# Binding an exposed strand with a nanobody

An exposed β-strand poses a mixed chemical problem. Its backbone offers hydrogen bonds, while nonpolar and charged side chains lie side by side, so a binder must cover the greasy groups without stranding the polar ones. Here the strand belongs to a pyridoxamine 5'-phosphate oxidase N-terminal domain-containing protein from Candidatus Tectomicrobia, and the binder is a 123-residue nanobody. All structures and binding effects below are computed, not measured.

Target sequence: MAVPIPESHMRLLTEPIIAHLATIMPDGRPQVNPVWCDYDGTNVRVNAADDRQKSRNMVKRHYATVFLADGPYFWMEIRGRVIDVTKDGAMDHMHVMAKKYTGRDRYTPLREGETRVMYTIDPERVVVFGS

Starting nanobody: QVQLQESGGGLVQAGGSLRLSCAASGQTSSIFVMGWFRQAPGKEREFVALIRLRIGKTYYADSVQGRFTISRDNAETTVYLQMNSLKPEDTAVYYCAAGVYSSLTKKEDYDYWGQGTQVTVSS

Structure prediction before any mutation:
């Protein structure tokens, strides 16, 4: 059951703000990486190559936190559950991400044969700071 | 490790209905999709239906669209296939499958399989 994103902080999801994604390593320790993200009106979506550690983390231990900040005094933490993992439309989603973050219409894969996966994260708790 | 147990197969006359069940046990938090495939004698195993367990979105093979309905229990560990308006062409062994990637209809993309349950539709 997705918690709504406060209107006061919605721009952190819609503007090209680099998100920091925290996932759970096999030993229970956090891993944190910068990622592109977007918001579909209910859930946060992130995209990653299928062979990355964060990708394995989100499948095996399906909790993730998305942190977005515009400086130290305006930020949002989204504590969520990974509810969907799909390759279907994942490259199209990367093109959307490239447009959002770089202005280009198409994403150029970093490696030949890269497999993209879209991870859908259901917000369970949202904490905000600033005004 | 995930184990899948099918039930509900049997013999039914054309036009009848059956409901299949598949219960997942073990490390079920690592699966995101469950579905059904079927295999008739002498044919390849083919996709029937899938459900994205946590979001409830469903997909169907064209041959069963409108006649079959896949659903899930509240715990998201059991799926059902309600088969209505059955035809002799639906006769097959039905296999439950589970995996990670929710949109894929190919058998190679599923990590776990049940042993199968026979559905026979007499004319």
């Amino acid at each position: 059951m997705a918690v709504p994103i406060p209107e006061s902080h919605m721009r952190l999801l819609t503007e090209p703000i680099i998100a920091h994604l925290a996932t759970i390593m096999p030993d229970g320790r956090p891993q944190v990486n910068p990622v592109w993200c977007d918001y579909d009106g209910t859930n946060v979506r992130v995209n990653a190559a299928d062979d990355r550690q964060k990708s394995r983390n989100m499948v095996k231990r399906h909790y993730a936190t998305v942190f977005l900040a515009d400086g130290p005094y305006f930020w949002m933490e989204i504590r969520g559950r990974v509810i969907d993992v799909t390759k279907d439309g994942a490259m199209d989603h990367m093109h959307v991400m490239a447009k959002k973050y770089t202005g280009r219409d198409r994403y150029t894969p970093l490696r030949e044969g890269e497999t993209r996966v879209m991870y859908t994260i259901d917000p369970e708790r949202v904490v905000v700071f600033g005004s | 490790q995930v184990q899948l147990q099918e039930s509900g197969g049997g013999l039914v006359q054309a036009g009848g209905s059956l409901r299949l069940s598949c219960a997942a046990s073990g490390q079920t938090s690592s699966i995101f999709v469950m579905g059904w495939f079927r295999q008739a004698p002498g044919k390849e195993r083919e996709f029937v239906a899938l459900i994205r367990l946590r979001i409830g979105k469903t997909y169907y093979a064209d041959s069963v669209q409108g006649r079959f309905t896949i659903s899930r229990d509240n715990a998201e560990t059991t799926v059902y296939l309600q088969m209505n308006s059955l035809k002799p062409e639906d006769t097959a062994v039905y296999y439950c499958a589970a995996g990670v990637y929710s949109s894929l209809t190919k058998k190679e993309d599923y990590d776990y399989w049940g042993q199968g349950t026979q559905v026979t539709v007499s004319s």

Numbering runs sequentially along each chain, without an antibody scheme. The target site comprises the strand from R81 to T86, the loop after it, and a neighbouring patch around V59 and H62. All three of the nanobody's binding loops, CDR1 to CDR3, reach it. Edits always refer to the binder.

## The nonpolar centre and its flanks

On this prediction, F32→M + R54→P would make binding much weaker. In the starting design, F32 of CDR1 lies against target V59 and the stretch from V82 to V85, while R54 of CDR2 hydrogen-bonds to the backbone of target V82. The mutant has no reliable placement. Losing the ring or forcing proline into a loop could each be responsible.

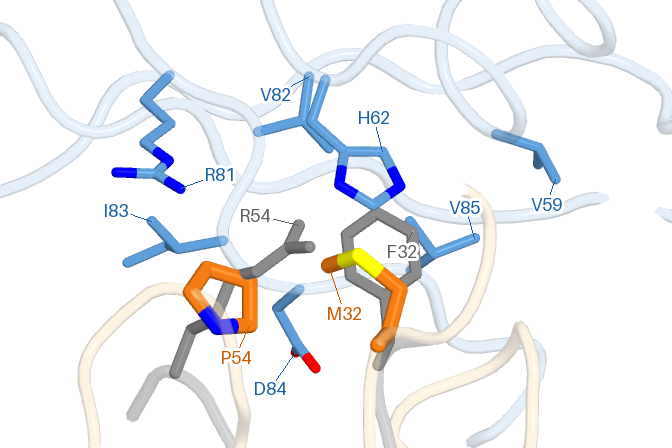
F32→M + R54→P, with old side chains gray, new ones orange, and target residues including V59, V82 and I83 blue. The close-ups each come from a single predicted structure, whose polar contacts are dashed; some don't hold up in repeat predictions, and the text doesn't count them.

Predicted affinity following F32→L turns out lower. Leucine is still hydrophobic, yet the binder no longer settles convincingly on the site. This single edit suggests that the patch needs the breadth or flatness of the ring.

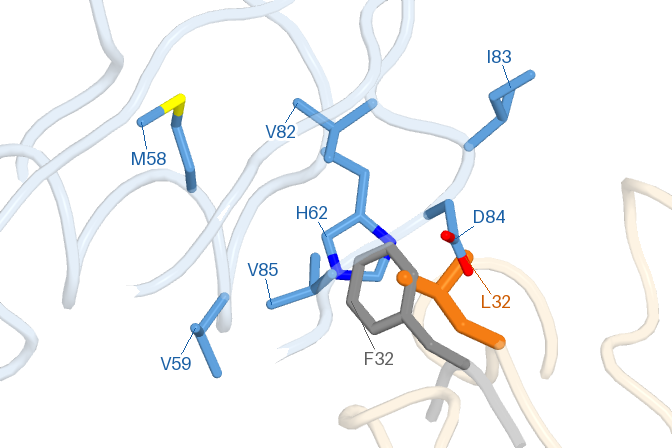
F32→L beside target V59, V82, I83 and V85.

Introducing S30→R + F32→V + Y101→L greatly decreases computed affinity. Binder S30 only grazes target V59, but Y101 of CDR3 rests on target V85, K87 and V117. Shrinking both aromatics plausibly removes much of the buried surface, although no dependable structure emerges to separate the three effects.

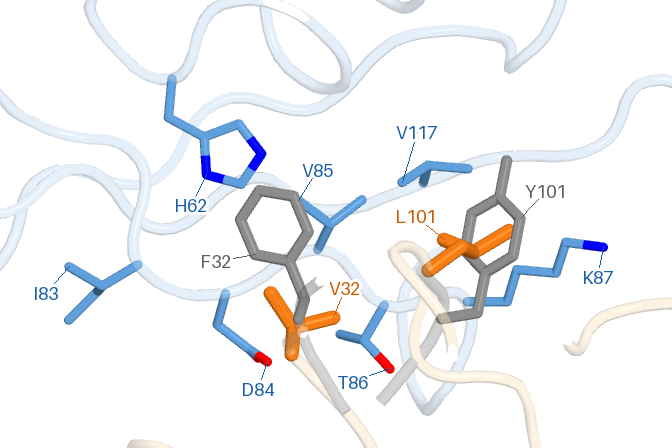
F32→V + Y101→L near target I83, V85, K87 and V117.

The F32→Q + R54→Y + I55→L variant loses much of its predicted affinity. Binder I55, in CDR2, originally touches target I83 and D84; the mutant's contacts are uncertain. Glutamine would bring a polar amide to a largely nonpolar patch, one possible cost among several.

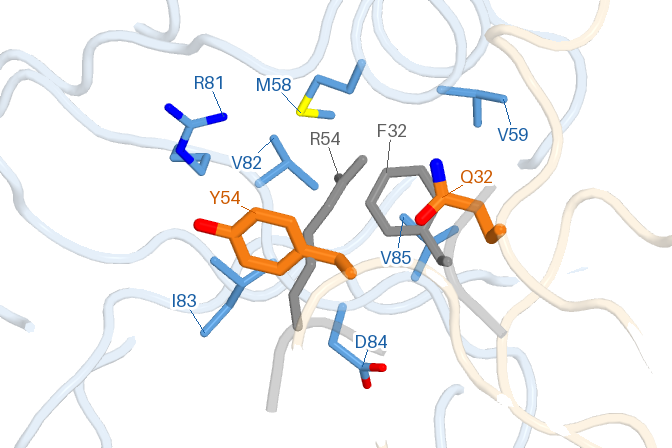
F32→Q + R54→Y with target V59 and the strand from R81 to V85.

If the binder is given S29→Q + F32→W + Y101→W, it is expected to bind far worse. S29 of CDR1 starts with a backbone hydrogen bond to target H62. Both aromatic positions keep a ring, but tryptophan may be too bulky, a guess that the mutant's uncertain placement cannot confirm.

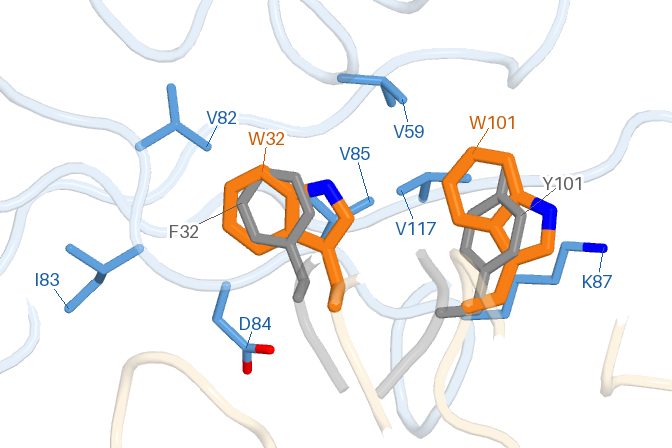
F32→W + Y101→W near target V59, V85, K87 and V117.

## Contacts along the strand

As modelled, S30→T + R54→E + S102→V would make binding much weaker. S102 of CDR3 hydrogen-bonds to target D84 and pairs backbone to backbone with target V85. Valine lacks a hydroxyl, and glutamate cannot donate arginine's hydrogen bond. Either loss might explain why no trustworthy complex is found. The starting sequence remains the best design so far.

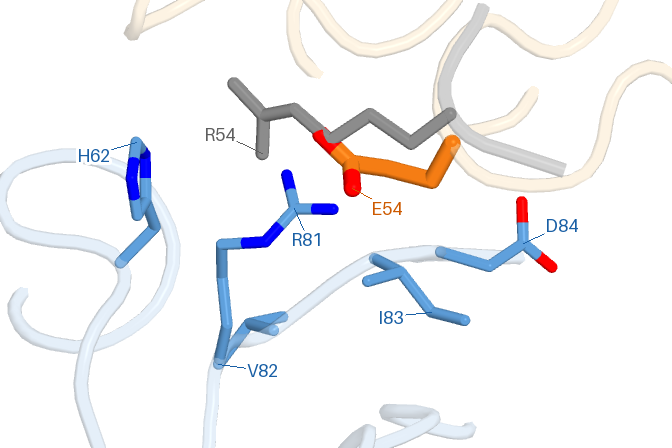
R54→E, laid onto the earlier design's pose, near target H62, R81 and V82.

Computed affinity following S29→V + I55→L + S102→T turns out higher. V29 trades the backbone hydrogen bond for packing against target H62, and L55 retains contact with target I83 and D84. T102 keeps serine's bonds, packs against target D84 and adds a hydrogen bond to the backbone of target V85. Threonine's combination of hydroxyl and methyl seems suited to this mixed surface, but no edit can be credited alone. All three carry forward.

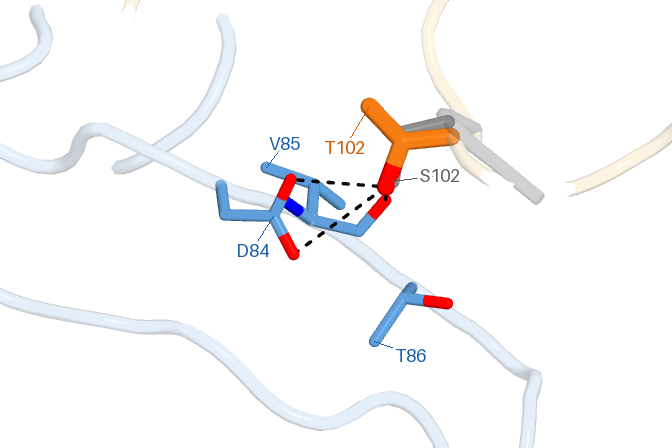
S102→T beside target D84, V85 and T86.

Introducing Y101→N into this new best design sharply decreases predicted affinity. The binder can no longer be placed with confidence. Asparagine is probably too short and polar to replace a ring spanning target V85, K87 and V117.

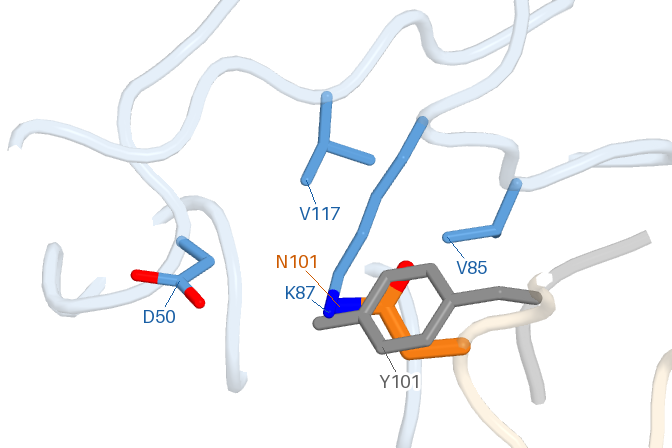
Y101→N with target D50, V85, K87 and V117.

The R54→L + V100→I variant loses a great deal of modelled affinity and has no well-defined position. In the best design so far, R54 hydrogen-bonds to target H62 as well as the V82 backbone, and V100 of CDR3 touches target V59 and V85. Leucine's side chain cannot make those bonds, and isoleucine may crowd its neighbours.

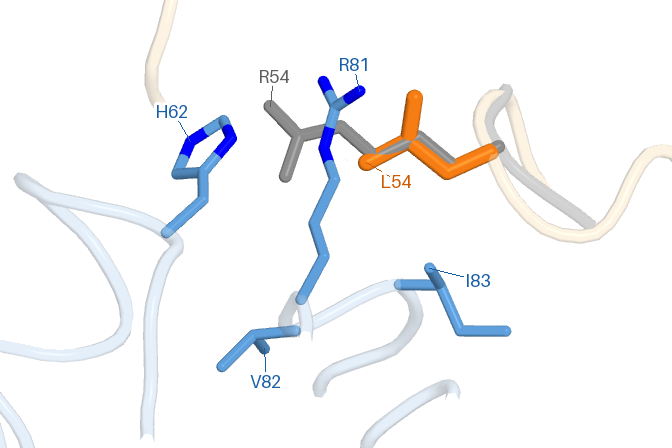
R54→L beside target H62, R81, V82 and I83.

Given R54→Q + Y101→H + S103→D, the binder is expected to bind far worse. S103 of CDR3 lies against target D88 beforehand, and the new contacts cannot be established. The smaller ring at binder position 101 is a reasonable suspect, given the asparagine result, but three simultaneous edits leave the cause open.

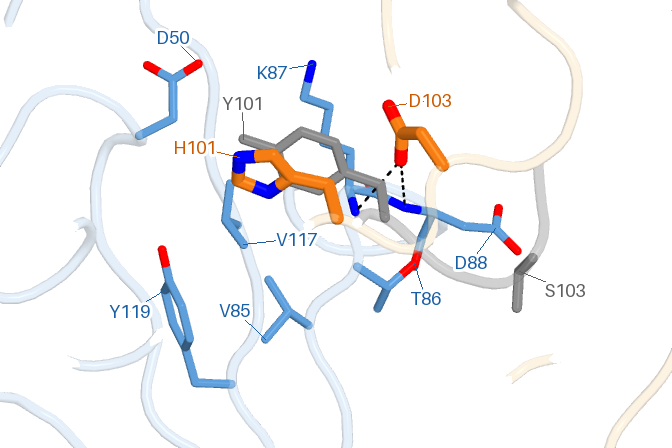
Y101→H + S103→D near target V85, K87, D88 and V117.

## Between the strand and the helix

On this prediction, R54→K would make binding stronger. Lysine keeps the hydrogen bond to target H62 and the packing against target H62 and I83. It gives up the bond to target V82, but its positive charge no longer sits close to target R81. Binder L55 also gains a backbone pairing with target I83. Less repulsion and a better-seated loop probably account for the gain, and K54 is kept.

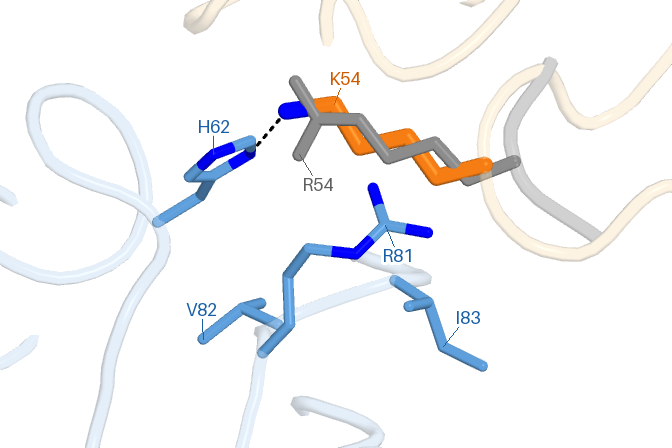
R54→K with target H62, R81, V82 and I83.

Predicted affinity following F32→M + R52→K turns out lower. K52, in CDR2, preserves arginine's salt bridge to target D84. M32 reaches target H62 but loses target V59 and V82. Binder V29 also leaves target H62, K54 loses its hydrogen bond there, and L55 loses its backbone pairing, suggesting that the disturbance spreads through two loops.

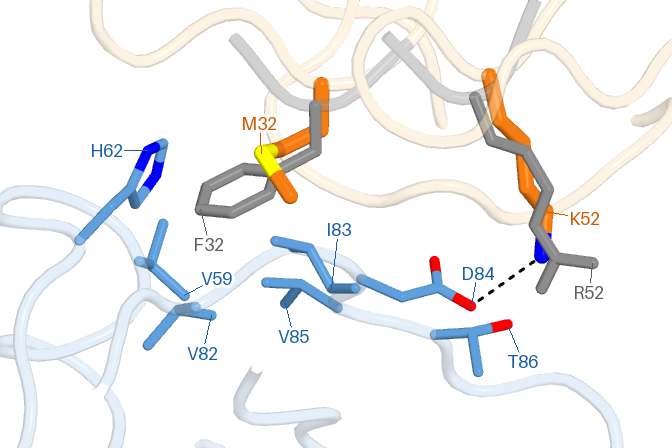
F32→M + R52→K near target V59, H62, V82 and D84.

Introducing F32→Y decreases computed affinity. The ring keeps its packing partners, and the hydroxyl hydrogen-bonds to the backbone of target M58 and V59, while binder T102 stops packing against target D84. The contacts alone do not clearly explain the loss. Perhaps stripping water from the hydroxyl costs more than its new bonds return.

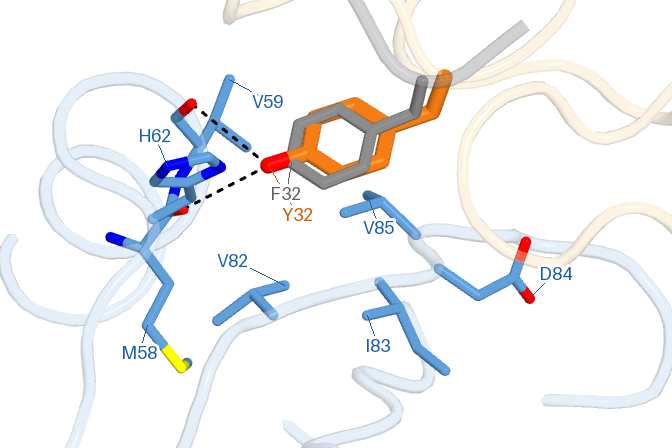
F32→Y beside target M58, V59, V82 and V85.

The F32→R + R52→K variant suffers a large loss of predicted affinity. R32 hydrogen-bonds to the backbone of target M58, V59 and V82 but no longer packs against target V59 or D84. K52 holds its salt bridge, yet the bridge between binder framework residue E76 and target R81 disappears, as do the hydrogen bonds from binder K54 and L55. The methionine mutant shares R52→K and loses less, which points to the cost of putting a charge in this nonpolar patch.

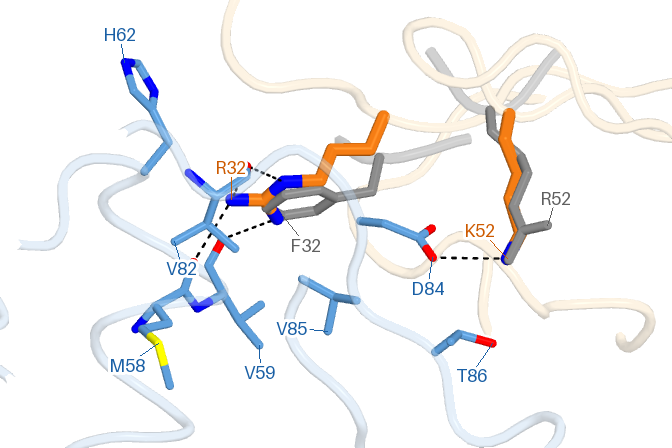
F32→R + R52→K with target M58, V59, V82 and D84.

## The loop beyond the strand

If the binder is given L55→M + S103→D, it is expected to bind far better. D103 exchanges serine's hydrogen bond to target T86 for bonds to the backbone of target K87 and D88, and packs against target T86 and K87. Backbone NH groups are good partners for a carboxylate, which may outweigh the nearby negative charge of target D88.

M55 still touches target I83 and D84, without leucine's backbone pairing. Elsewhere, binder S30 meets target K60, binder L104 meets target K87, and the backbone of binder K54 bonds to target R81, while F32 loses contact with target D84. Both edits carry forward and share the credit. S103→D also appears in an earlier losing mutant, so a poor combination need not condemn each member.

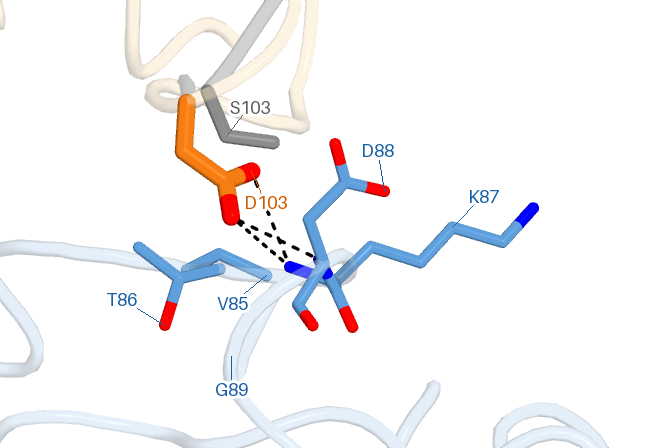
S103→D beside target T86, K87 and D88.

As modelled, D103→E + L104→I would make binding much weaker. E103 bonds to target T86 and the K87 backbone but loses the backbone of target D88. L104 of CDR3 rests on target K87 and D88, whereas I104 makes no lasting contact. Binder K54 also loses its bond to target R81, although F32 regains target D84. Charge is conserved and hydrophobicity nearly so, leaving length or branching as the likely cause. Neither edit is kept.

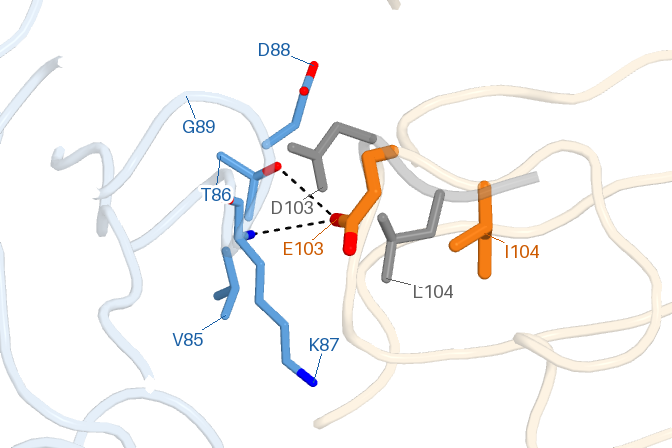
D103→E + L104→I near target T86, K87 and D88.

## The whole interface

The best design overall carries S29→V + R54→K + I55→M + S102→T + S103→D. It is predicted to bind far better than the starting nanobody, with a confidently modelled interface.

Final sequence: QVQLQESGGGLVQAGGSLRLSCAASGQTVSIFVMGWFRQAPGKEREFVALIRLKMGKTYYADSVQGRFTISRDNAETTVYLQMNSLKPEDTAVYYCAAGVYTDLTKKEDYDYWGQGTQVTVSS

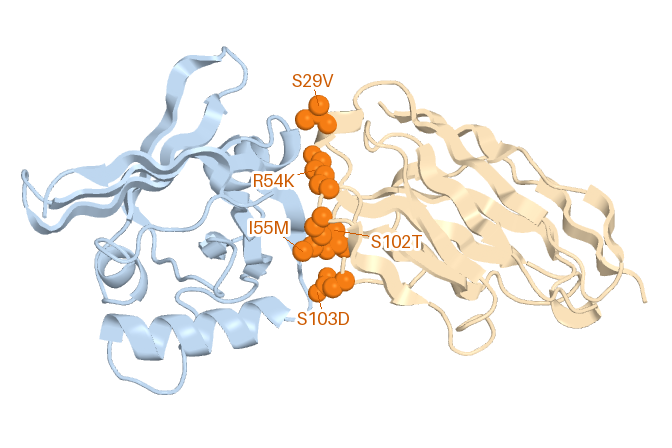
The final complex, with the target pale blue, the binder pale orange, and side chains that differ from the start as orange spheres.

The predictions favor two aromatic anchors on the binder: phenylalanine at 32, against target V59, V82, I83 and V85, and tyrosine at 101, across target V85, K87 and V117. At binder position 54 they favor lysine, which reaches target H62 while keeping its charge away from target R81. Single edits support all three choices.

With less certainty about each position, they favor nonpolar V29 and M55 on the binder, a hydroxyl at 102 alongside R52 to meet target D84, and a short carboxylate at 103 followed by leucine to fit the target's loop. They disfavor smaller aliphatic, polar or charged replacements at 32, a small polar residue at 101, and glutamate with isoleucine at 103 and 104. Extra hydrogen bonds accompany predicted gains along the strand and its loop, but at the nonpolar centre a plain phenyl ring fares best.